Shaping a minibinder against a Rhodococcus TetR/AcrR regulator

The target is a TetR/AcrR family transcriptional regulator from Rhodococcus.

Target sequence: MDVLPESGQERHRDGTTSTGLIYQYFVDKQDIFAALLSESQLEMADFVNSLPREQGLSALLESMISEFARHWARVGRLTTTWRDIEGMAGSDRESMRELHASVAIYNSALIRALTESAAAEGSRSIDDPALIHLVLSGLKGLSDTIVINIAKEVTPEYFVSFSARALARSITE

Starting binder: MSFKLDKNGDLSPEDYEIAAEVLEEFIILMAKRKGKKLTKKELDDLVDAFIIALKEELKEQQQ

Predicted starting complex, target first:
């Protein structure tokens, strides 16, 4: 029995047939959203890997801030909802190991992009394990500000450019 | 930025469209990375099933 979308015409012959297609691919709801989160991380890694380095660190960060904001405007509502419920407690399953691996791929791609873009402009990014966490926190906070449109005194484009320049200065030696 | 359910336990039409579009995009990407091709019916059925799972999760949150 196929499950019909929302229309009040949902009919379940039994529990195994109404959602059986999902379970052909996934173990449970946590696996579904771990897979969605994992794919989101891989998509962001692909984006970072596609960016030019020759224009320097500020240009890289400008692109990252803009794309991170666009990404969260589209997907953040979905992934945030699920992650809040599951927390970190169910952590040993394959889907969670895949998610952790995908996060590592994204973090590594971002670190490399920062390093290469700094080098392309003749500077050096700070060599400290805290760097990636500062950048990720900055990207998240800046993205929230953009999506909510809090900084109404300036255009979003100016805010992105200003923030990218400030962040670039803060993370170079 | 969580989704919310209305009094009847439904997503607004706008929220439904956003969730369905994003889910469809990710399901296509996941299938591609696994080397699988999905028929249009399989894709639509997966999106519908994920929307049901999302609504169930939101109902538990909103109690």
């Amino acid at each position: 029995m196929d499950v019909l979308p929302e229309s009040g015409q949902e009919r379940h012959r039994d529990g195994t047939t109404s959602t059986g297609l999902i379970y052909q691919y996934f173990v449970d709801k946590q696996d579904i959203f771990a897979a969605l989160l994992s794919e989101s991380q891989l998509e962001m890694a692909d984006f970072v890997n596609s960016l030019p380095r020759e224009q320097g660190l500020s240009a890289l960060l400008e692109s990252m801030i803009s794309e991170f904001a666009r990404h969260w405007a589209r997907v953040g509502r979905l992934t945030t909802t699920w992650r809040d419920i599951e927390g970190m407690a169910g952590s040993d399953r394959e889907s969670m190991r895949e998610l952790h691996a995908s996060v590592a791929i994204y973090n590594s791609a971002l670190i490399r992009a920062l390093t290469e873009s700094a080098a392309a402009e003749g500077s050096r990014s700070i060599d400290d394990p805290a760097l990636i966490h500062l950048v990720l926190s900055g990207l998240k906070g800046l993205s929230d500000t953009i999506v909510i449109n809090i900084a109404k005194e300036v255009t979003p484009e100016y805010f992105v450019s200003f923030s990218a320049r400030a962040l670039a200065r803060s993370i170079t030696e | 930025m969580s989704f919310k359910l209305d009094k009847n336990g439904d997503l607004s039409p706008e929220d439904y469209e956003i969730a369905a579009e994003v889910l469809e995009e990710f399901i296509i990407l996941m299938a591609k990375r696994k080397g699988k091709k999905l028929t249009k019916k399989e894709l639509d059925d997966l999106v519908d099933a994920f929307i049901i799972a999302l609504k169930e999760e939101l109902k538990e949150q909103q109690q």

All structures and binding effects here are predicted by computation, and none is measured in a laboratory.

The first mutant carries M1Q and S2D, and is predicted to grip the target about as tightly as the baseline, meaning the best design so far. At the binder's N-terminus, Q1 keeps the backbone hydrogen bond to target R77 but loses methionine's packing against R77 and V147. D2, like the serine, only grazes the target. The pose shifts, and binder V22 picks up target R74. A backbone bond needs no particular side chain, which may explain the tolerance. Neither edit is kept.

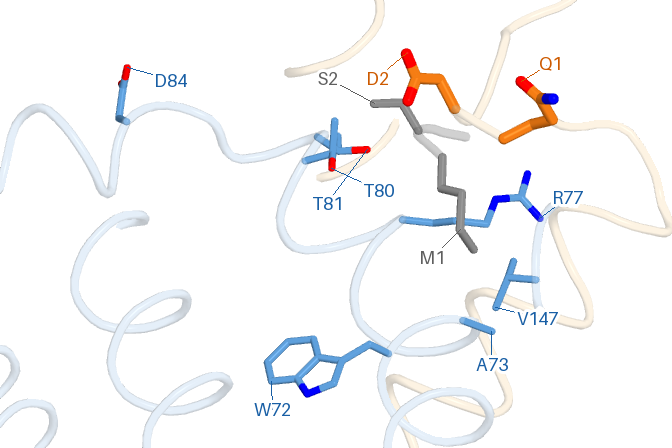
M1Q and S2D near target R77, T80 and V147, with old side chains gray, new ones orange and target residues blue. Each close-up shows one of several predicted models, with close polar atoms joined by dashes; some don't hold up in repeat predictions, and the text doesn't count them.

For L38Y with D45N, the prediction in a word is neutral. In the binder's loop, Y38 rests against target Y25, which leucine only brushed, and on helix 2, N45 settles against target L21. Elsewhere binder L54 gains target W82, while binder A53 and E57 lose packing on target K29 and I85. The gains and losses may cancel, and the baseline stays.

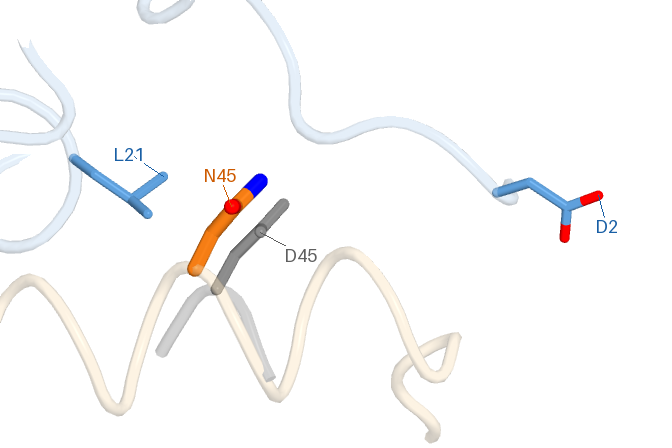
D45N with target D2 and L21.

Relative to the baseline, D10G with V22A leaves predicted affinity about level. Binder position 10 has no lasting target contact either way. On helix 1, valine packs against target V75 and L78, whereas the smaller alanine touches R74. Binder F26 and F50 also give up some packing. The contacts do not explain why this costs so little. The edits are dropped.

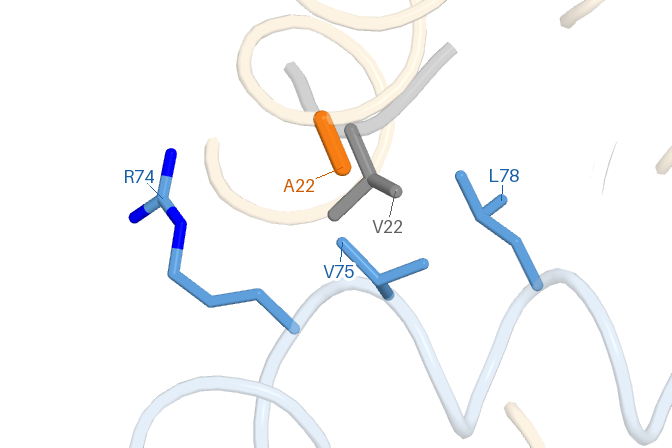
V22A with target R74, V75 and L78.

Next come S2E and E57Q, whose computed effect on binding is neutral. Binder position 2 again only skims the target. On helix 2, E57 forms a salt bridge with target K29 and packs on I85, while Q57 lies against target T81 and W82 instead. The new packing may make up for the lost charge pair. The baseline is unchanged.

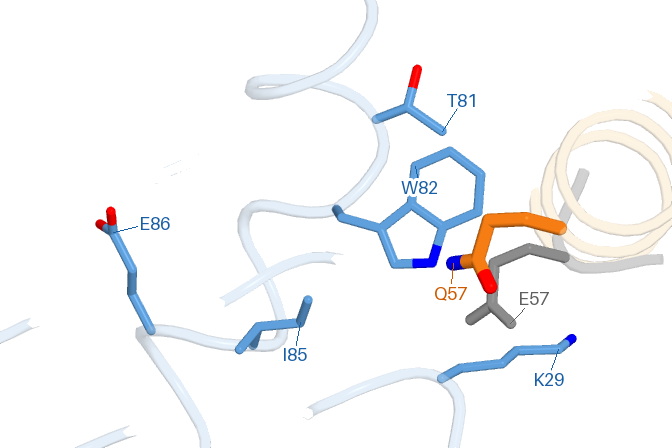
E57Q with target K29, T81, W82 and I85.

Carrying R33Y and E57V, the binder is predicted to be impaired in binding. No reliable pose emerges, so the new contacts are unknown. In the baseline, R33 on helix 1 pairs with target E39 and packs on L42, and binder E57 pairs with target K29. Neither tyrosine nor valine can form a salt bridge, a plausible cost, though we cannot divide it between them. Both edits are discarded.

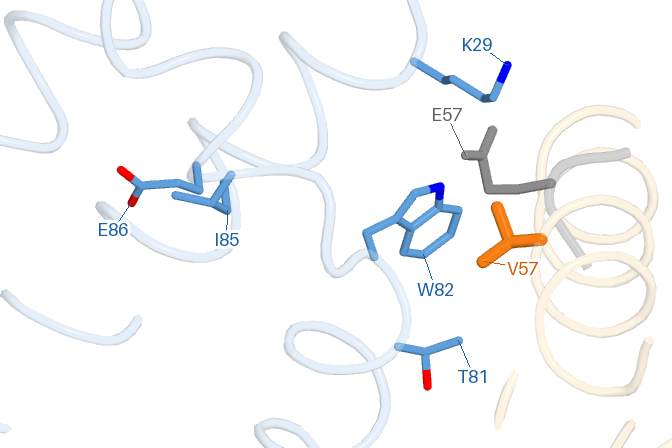
E57V with target K29, T81, W82 and I85.

The N8D and L23I mutant shows essentially unchanged predicted binding. Binder loop position 8 has no stable contact before or after. On helix 1, leucine touches target L36 and L78, while isoleucine, which branches closer to the backbone, keeps only L78. Binder V22 and L46 gain contacts with target R74 and F26, perhaps compensating. Neither edit goes forward.

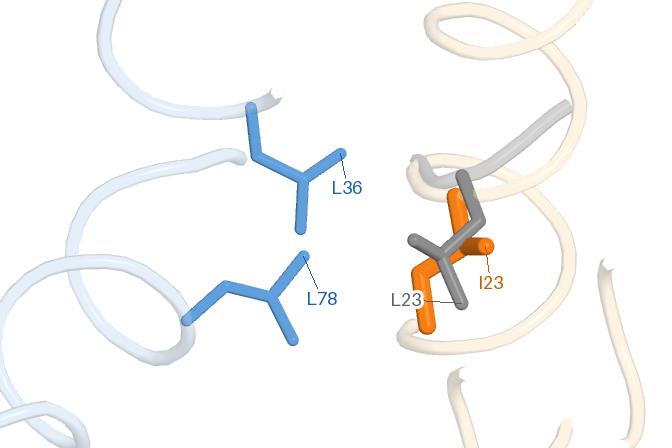
L23I with target L36 and L78.

Once M30I and A49R are made, the binder is expected to grip far more tightly than the baseline. On helix 1, I30 keeps methionine's contacts with target F26, A35 and E39 and adds L36. On helix 2, R49 lies against target Y23, where alanine touched I22. The pose shifts: binder K34 meets target Y25, binder K36 and L38 meet target I22, and binder E25 is no longer close to the like charge of target E43. A compact hydrophobic side chain and a long one that can lie along an aromatic ring may together seat the binder better. This mutant becomes the baseline.

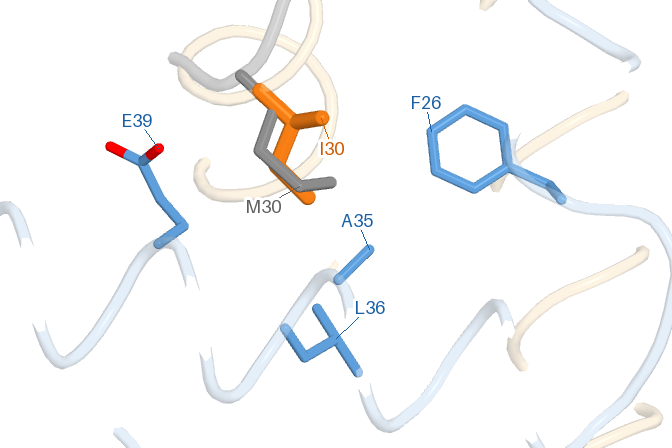
M30I with target F26, A35, L36 and E39, the old binder overlaid on the new pose.

In brief, D15K with A53V is predicted to be much worse. The mutant has no dependable pose. Binder D15, on helix 1, forms a salt bridge with target R77, so lysine would put positive against positive. Binder A53, on helix 2, sits against target K29 and I32, where valine may be too bulky. Either could be responsible, and neither is kept.

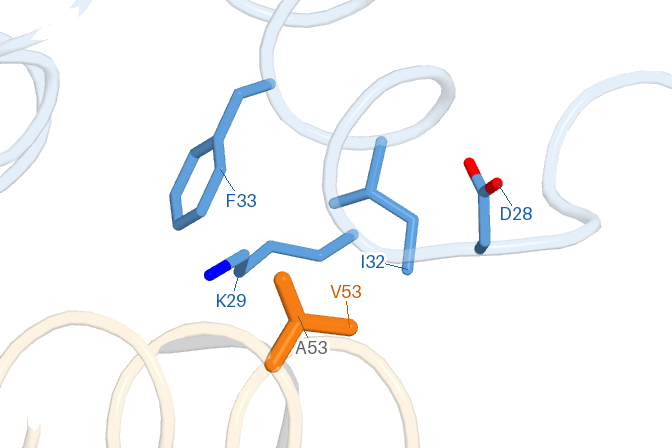
A53V with target K29, I32 and F33, the mutant overlaid on the earlier pose.

Against the baseline, D45E with R49M lowers predicted affinity. Both binder positions face target Y23, with D45 hydrogen bonding to it and R49 packing on it. E45 only brushes target L21, and M49 moves to T19 and I22. In the shifted pose, binder R33 loses its salt bridge to target D46, and binder E25 again approaches target E43. This suggests that holding Y23 helps set the favored orientation. The baseline stands.

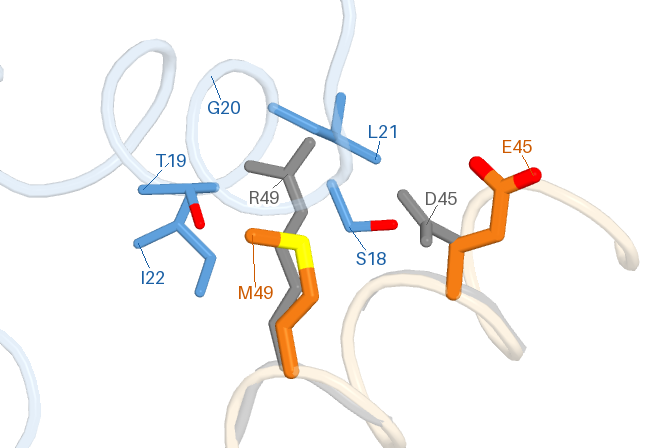
R49M and D45E with target T19, L21 and I22, the old binder overlaid on the new pose.

For A31R with L46P, the computed effect on binding is strongly unfavorable. No trustworthy pose is found. Binder A31, on helix 1, only grazes target I22, while binder L46 packs against target Y23 and F26. Proline would remove much of that packing and probably distort helix 2, since it lacks a backbone NH. The large arginine may also contribute. Both edits are rejected.

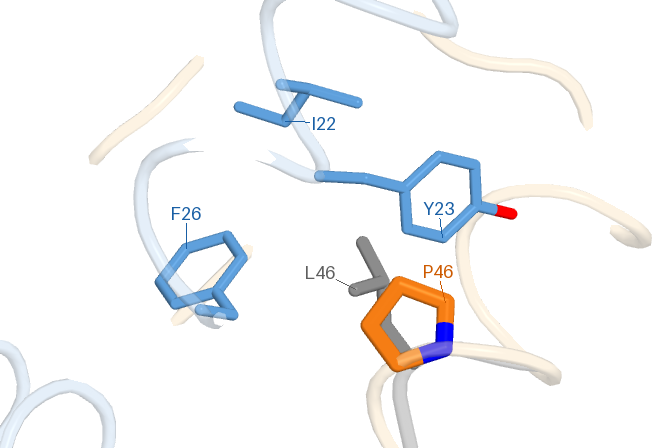
L46P with target I22, Y23 and F26, the mutant overlaid on the earlier pose.

With F3Y and Q61N, the binder is improved in predicted binding. In the N-terminal loop, Y3 packs on target R77 and L78 just as phenylalanine does. At the end of helix 2, the shorter N61 preserves the hydrogen bond to the backbone of target T81. The partners are the same, so the contacts do not explain the gain. Both edits enter the baseline.

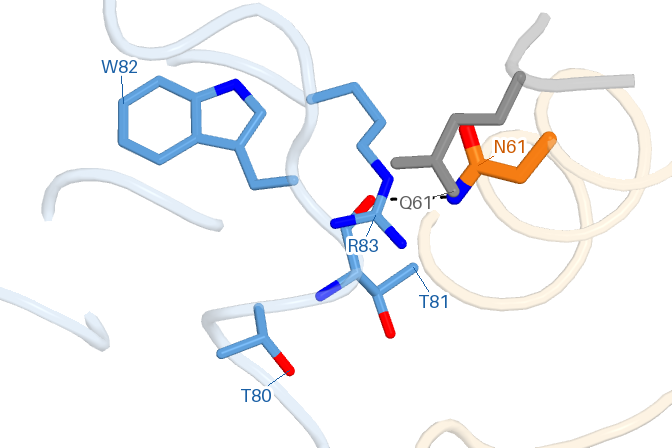
Q61N with target T80, T81, W82 and R83.

The Y3E and T39S mutant shows far poorer predicted binding. Its placement on the target is uncertain. Binder T39, in the loop between the helices, has only a glancing contact with target Q9, so suspicion falls mainly on position 3. Phenylalanine and tyrosine both offer a ring to target R77 and L78. Glutamate could in principle pair with the arginine, but it is a poor partner for leucine. The baseline is retained.

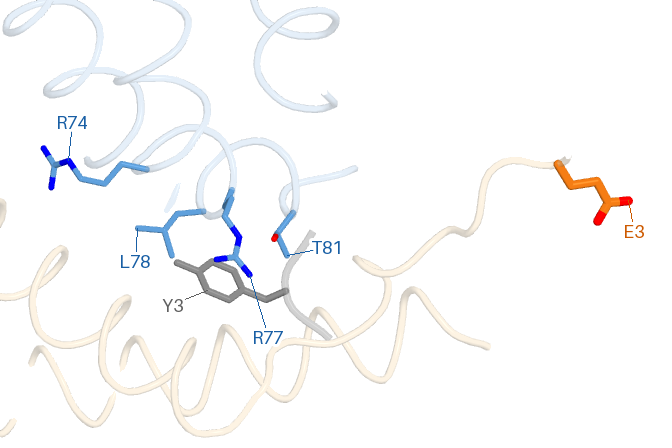
Y3E with target R74, R77, L78 and T81, the mutant overlaid on the earlier pose.

After K40S and E57K, the binder is expected to hold the target far more loosely. No convincing pose results. Binder K40, early in helix 2, has no persistent target contact. Binder E57 pairs with target K29 and packs on F33, T81 and W82. Lysine there would face another lysine, making repulsion a likely cause, although K40S is not tested alone. Neither edit is kept.

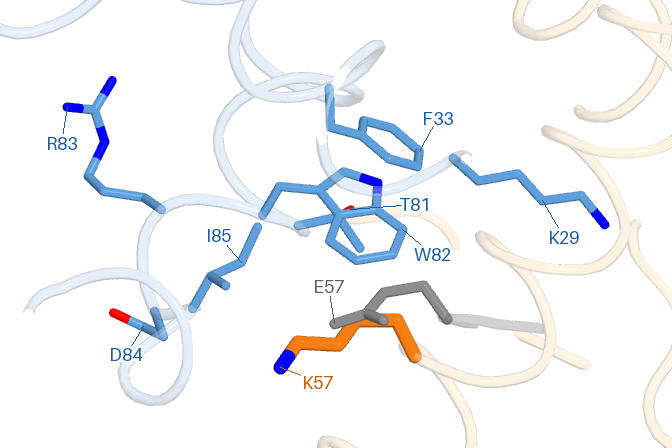
E57K with target K29, F33, T81 and W82.

The predicted verdict on A19G with L29M is much worse. Both lie in helix 1. Glycine loses alanine's faint touch on target L78, while M29 keeps target E39 and adds E43. Binder K36 also lets go of target I22. These small changes hardly explain so large a drop. Glycine's flexibility may weaken the helix, but that is an inference. The baseline stays.

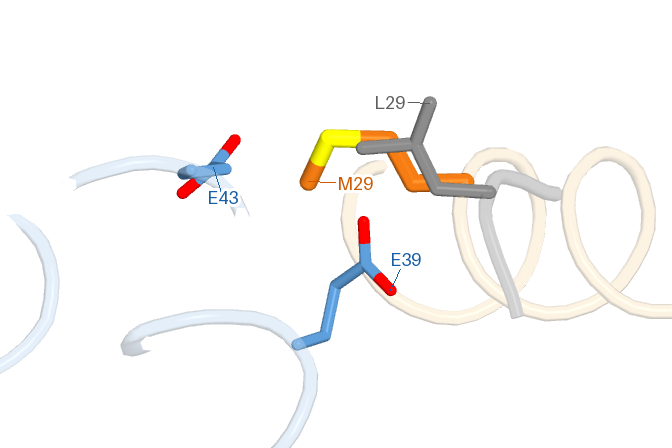
L29M with target E39 and E43.

Compared with the baseline, F26M with E57Q greatly raises predicted affinity. On helix 1, M26 touches the same target residues as phenylalanine, L36, E39, S40 and V75, and its flexible chain may fit them more comfortably. Q57 replaces the salt bridge to target K29 with a hydrogen bond and keeps the packing on K29, F33, T81 and W82. The gain comes despite binder E60 now lying near the like charge of target D84. E57Q appeared earlier in a neutral mutant, but with a different partner edit and baseline, so we cannot assign the credit. Both edits are carried forward.

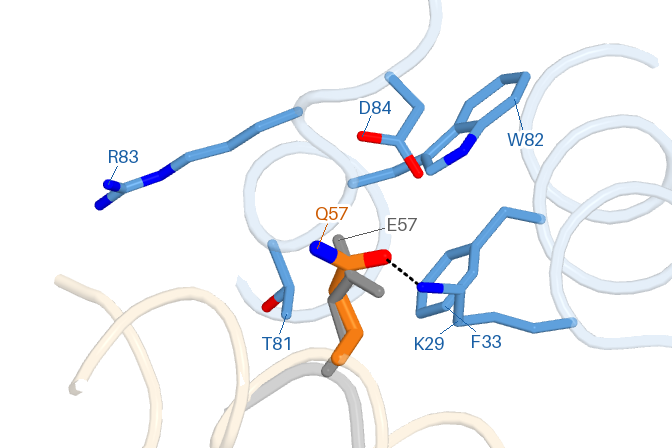
E57Q with target K29, F33, T81 and W82.

For E42D with F50T, both on helix 2, the modelled effect on binding is unfavorable. D42 gains a hydrogen bond and packing with target Y23, which glutamate only grazed. However, binder F50 spans target F26, I32 and L36, and the small, polar threonine reaches only I32. Binder M26, I30 and A53 also lose packing, although I27 gains target F26. The underfilled hydrophobic patch probably outweighs the new bond. The edits are dropped.

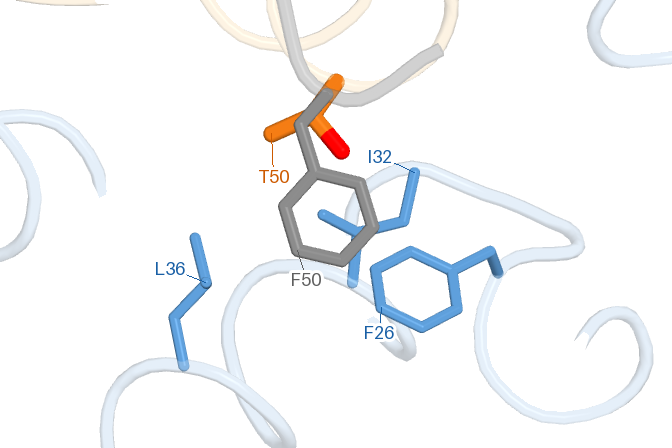
F50T with target F26, I32 and L36.

Bearing R33E and E42D, the binder is predicted to be severely impaired in binding. Binder R33 forms salt bridges with target E39 and D46. E33 keeps the packing on target L42 but loses those bridges and puts a negative charge beside E39. Binder D42 only brushes target Y23 here, and binder A53 and Q57 lose some packing. Charge reversal is the likeliest cause, consistent with the earlier loss in the mutant containing R33Y. Neither edit is kept.

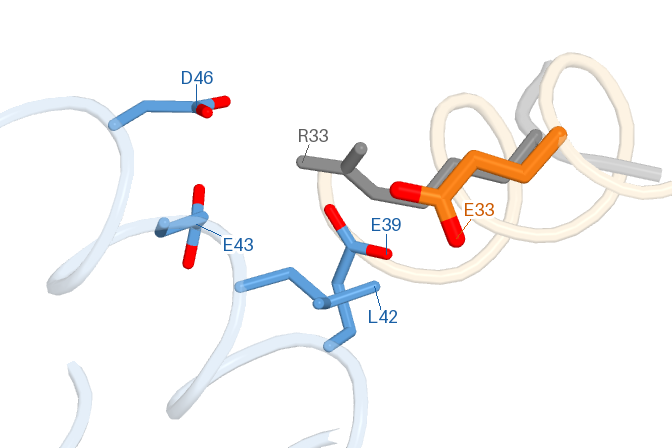
R33E with target E39, L42, E43 and D46.

The best design overall carries F3Y, F26M, M30I, A49R, E57Q and Q61N. It is predicted to bind far better than the starting binder, with a confidently modelled interface.

Final binder: MSYKLDKNGDLSPEDYEIAAEVLEEMIILIAKRKGKKLTKKELDDLVDRFIIALKEQLKENQQ

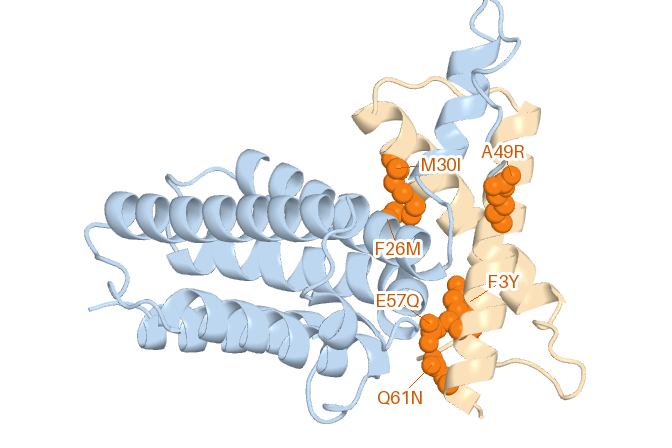
The final complex, with the target pale blue, the binder pale orange and side chains that differ from the start as orange spheres.

Because the edits come in pairs, lessons about single positions remain inferences. The predictions favor a hydrophobic center, with binder M26, I30 and F50 gathered around target L36, and the last two also covering target F26. They favor an aromatic ring at binder position 3 against target R77 and L78, and binder D45, L46 and R49 arranged around target Y23.

Around that center, the predictions favor complementary charges: arginine at binder position 33 for target E39 and D46, and aspartate at 15 for target R77. Glutamine or glutamate suits binder position 57 beside target K29, and an amide side chain at 61 reaches the backbone of target T81. Binder positions 1, 2, 8 and 10 appear tolerant of the changes tried.

The predictions argue against reversing the charge at binder positions 15, 33 or 57, placing an acid at 3, shrinking 50 to a small polar residue, and putting proline or glycine within the helices. They also tentatively favor keeping position 53 small where it meets target K29 and I32.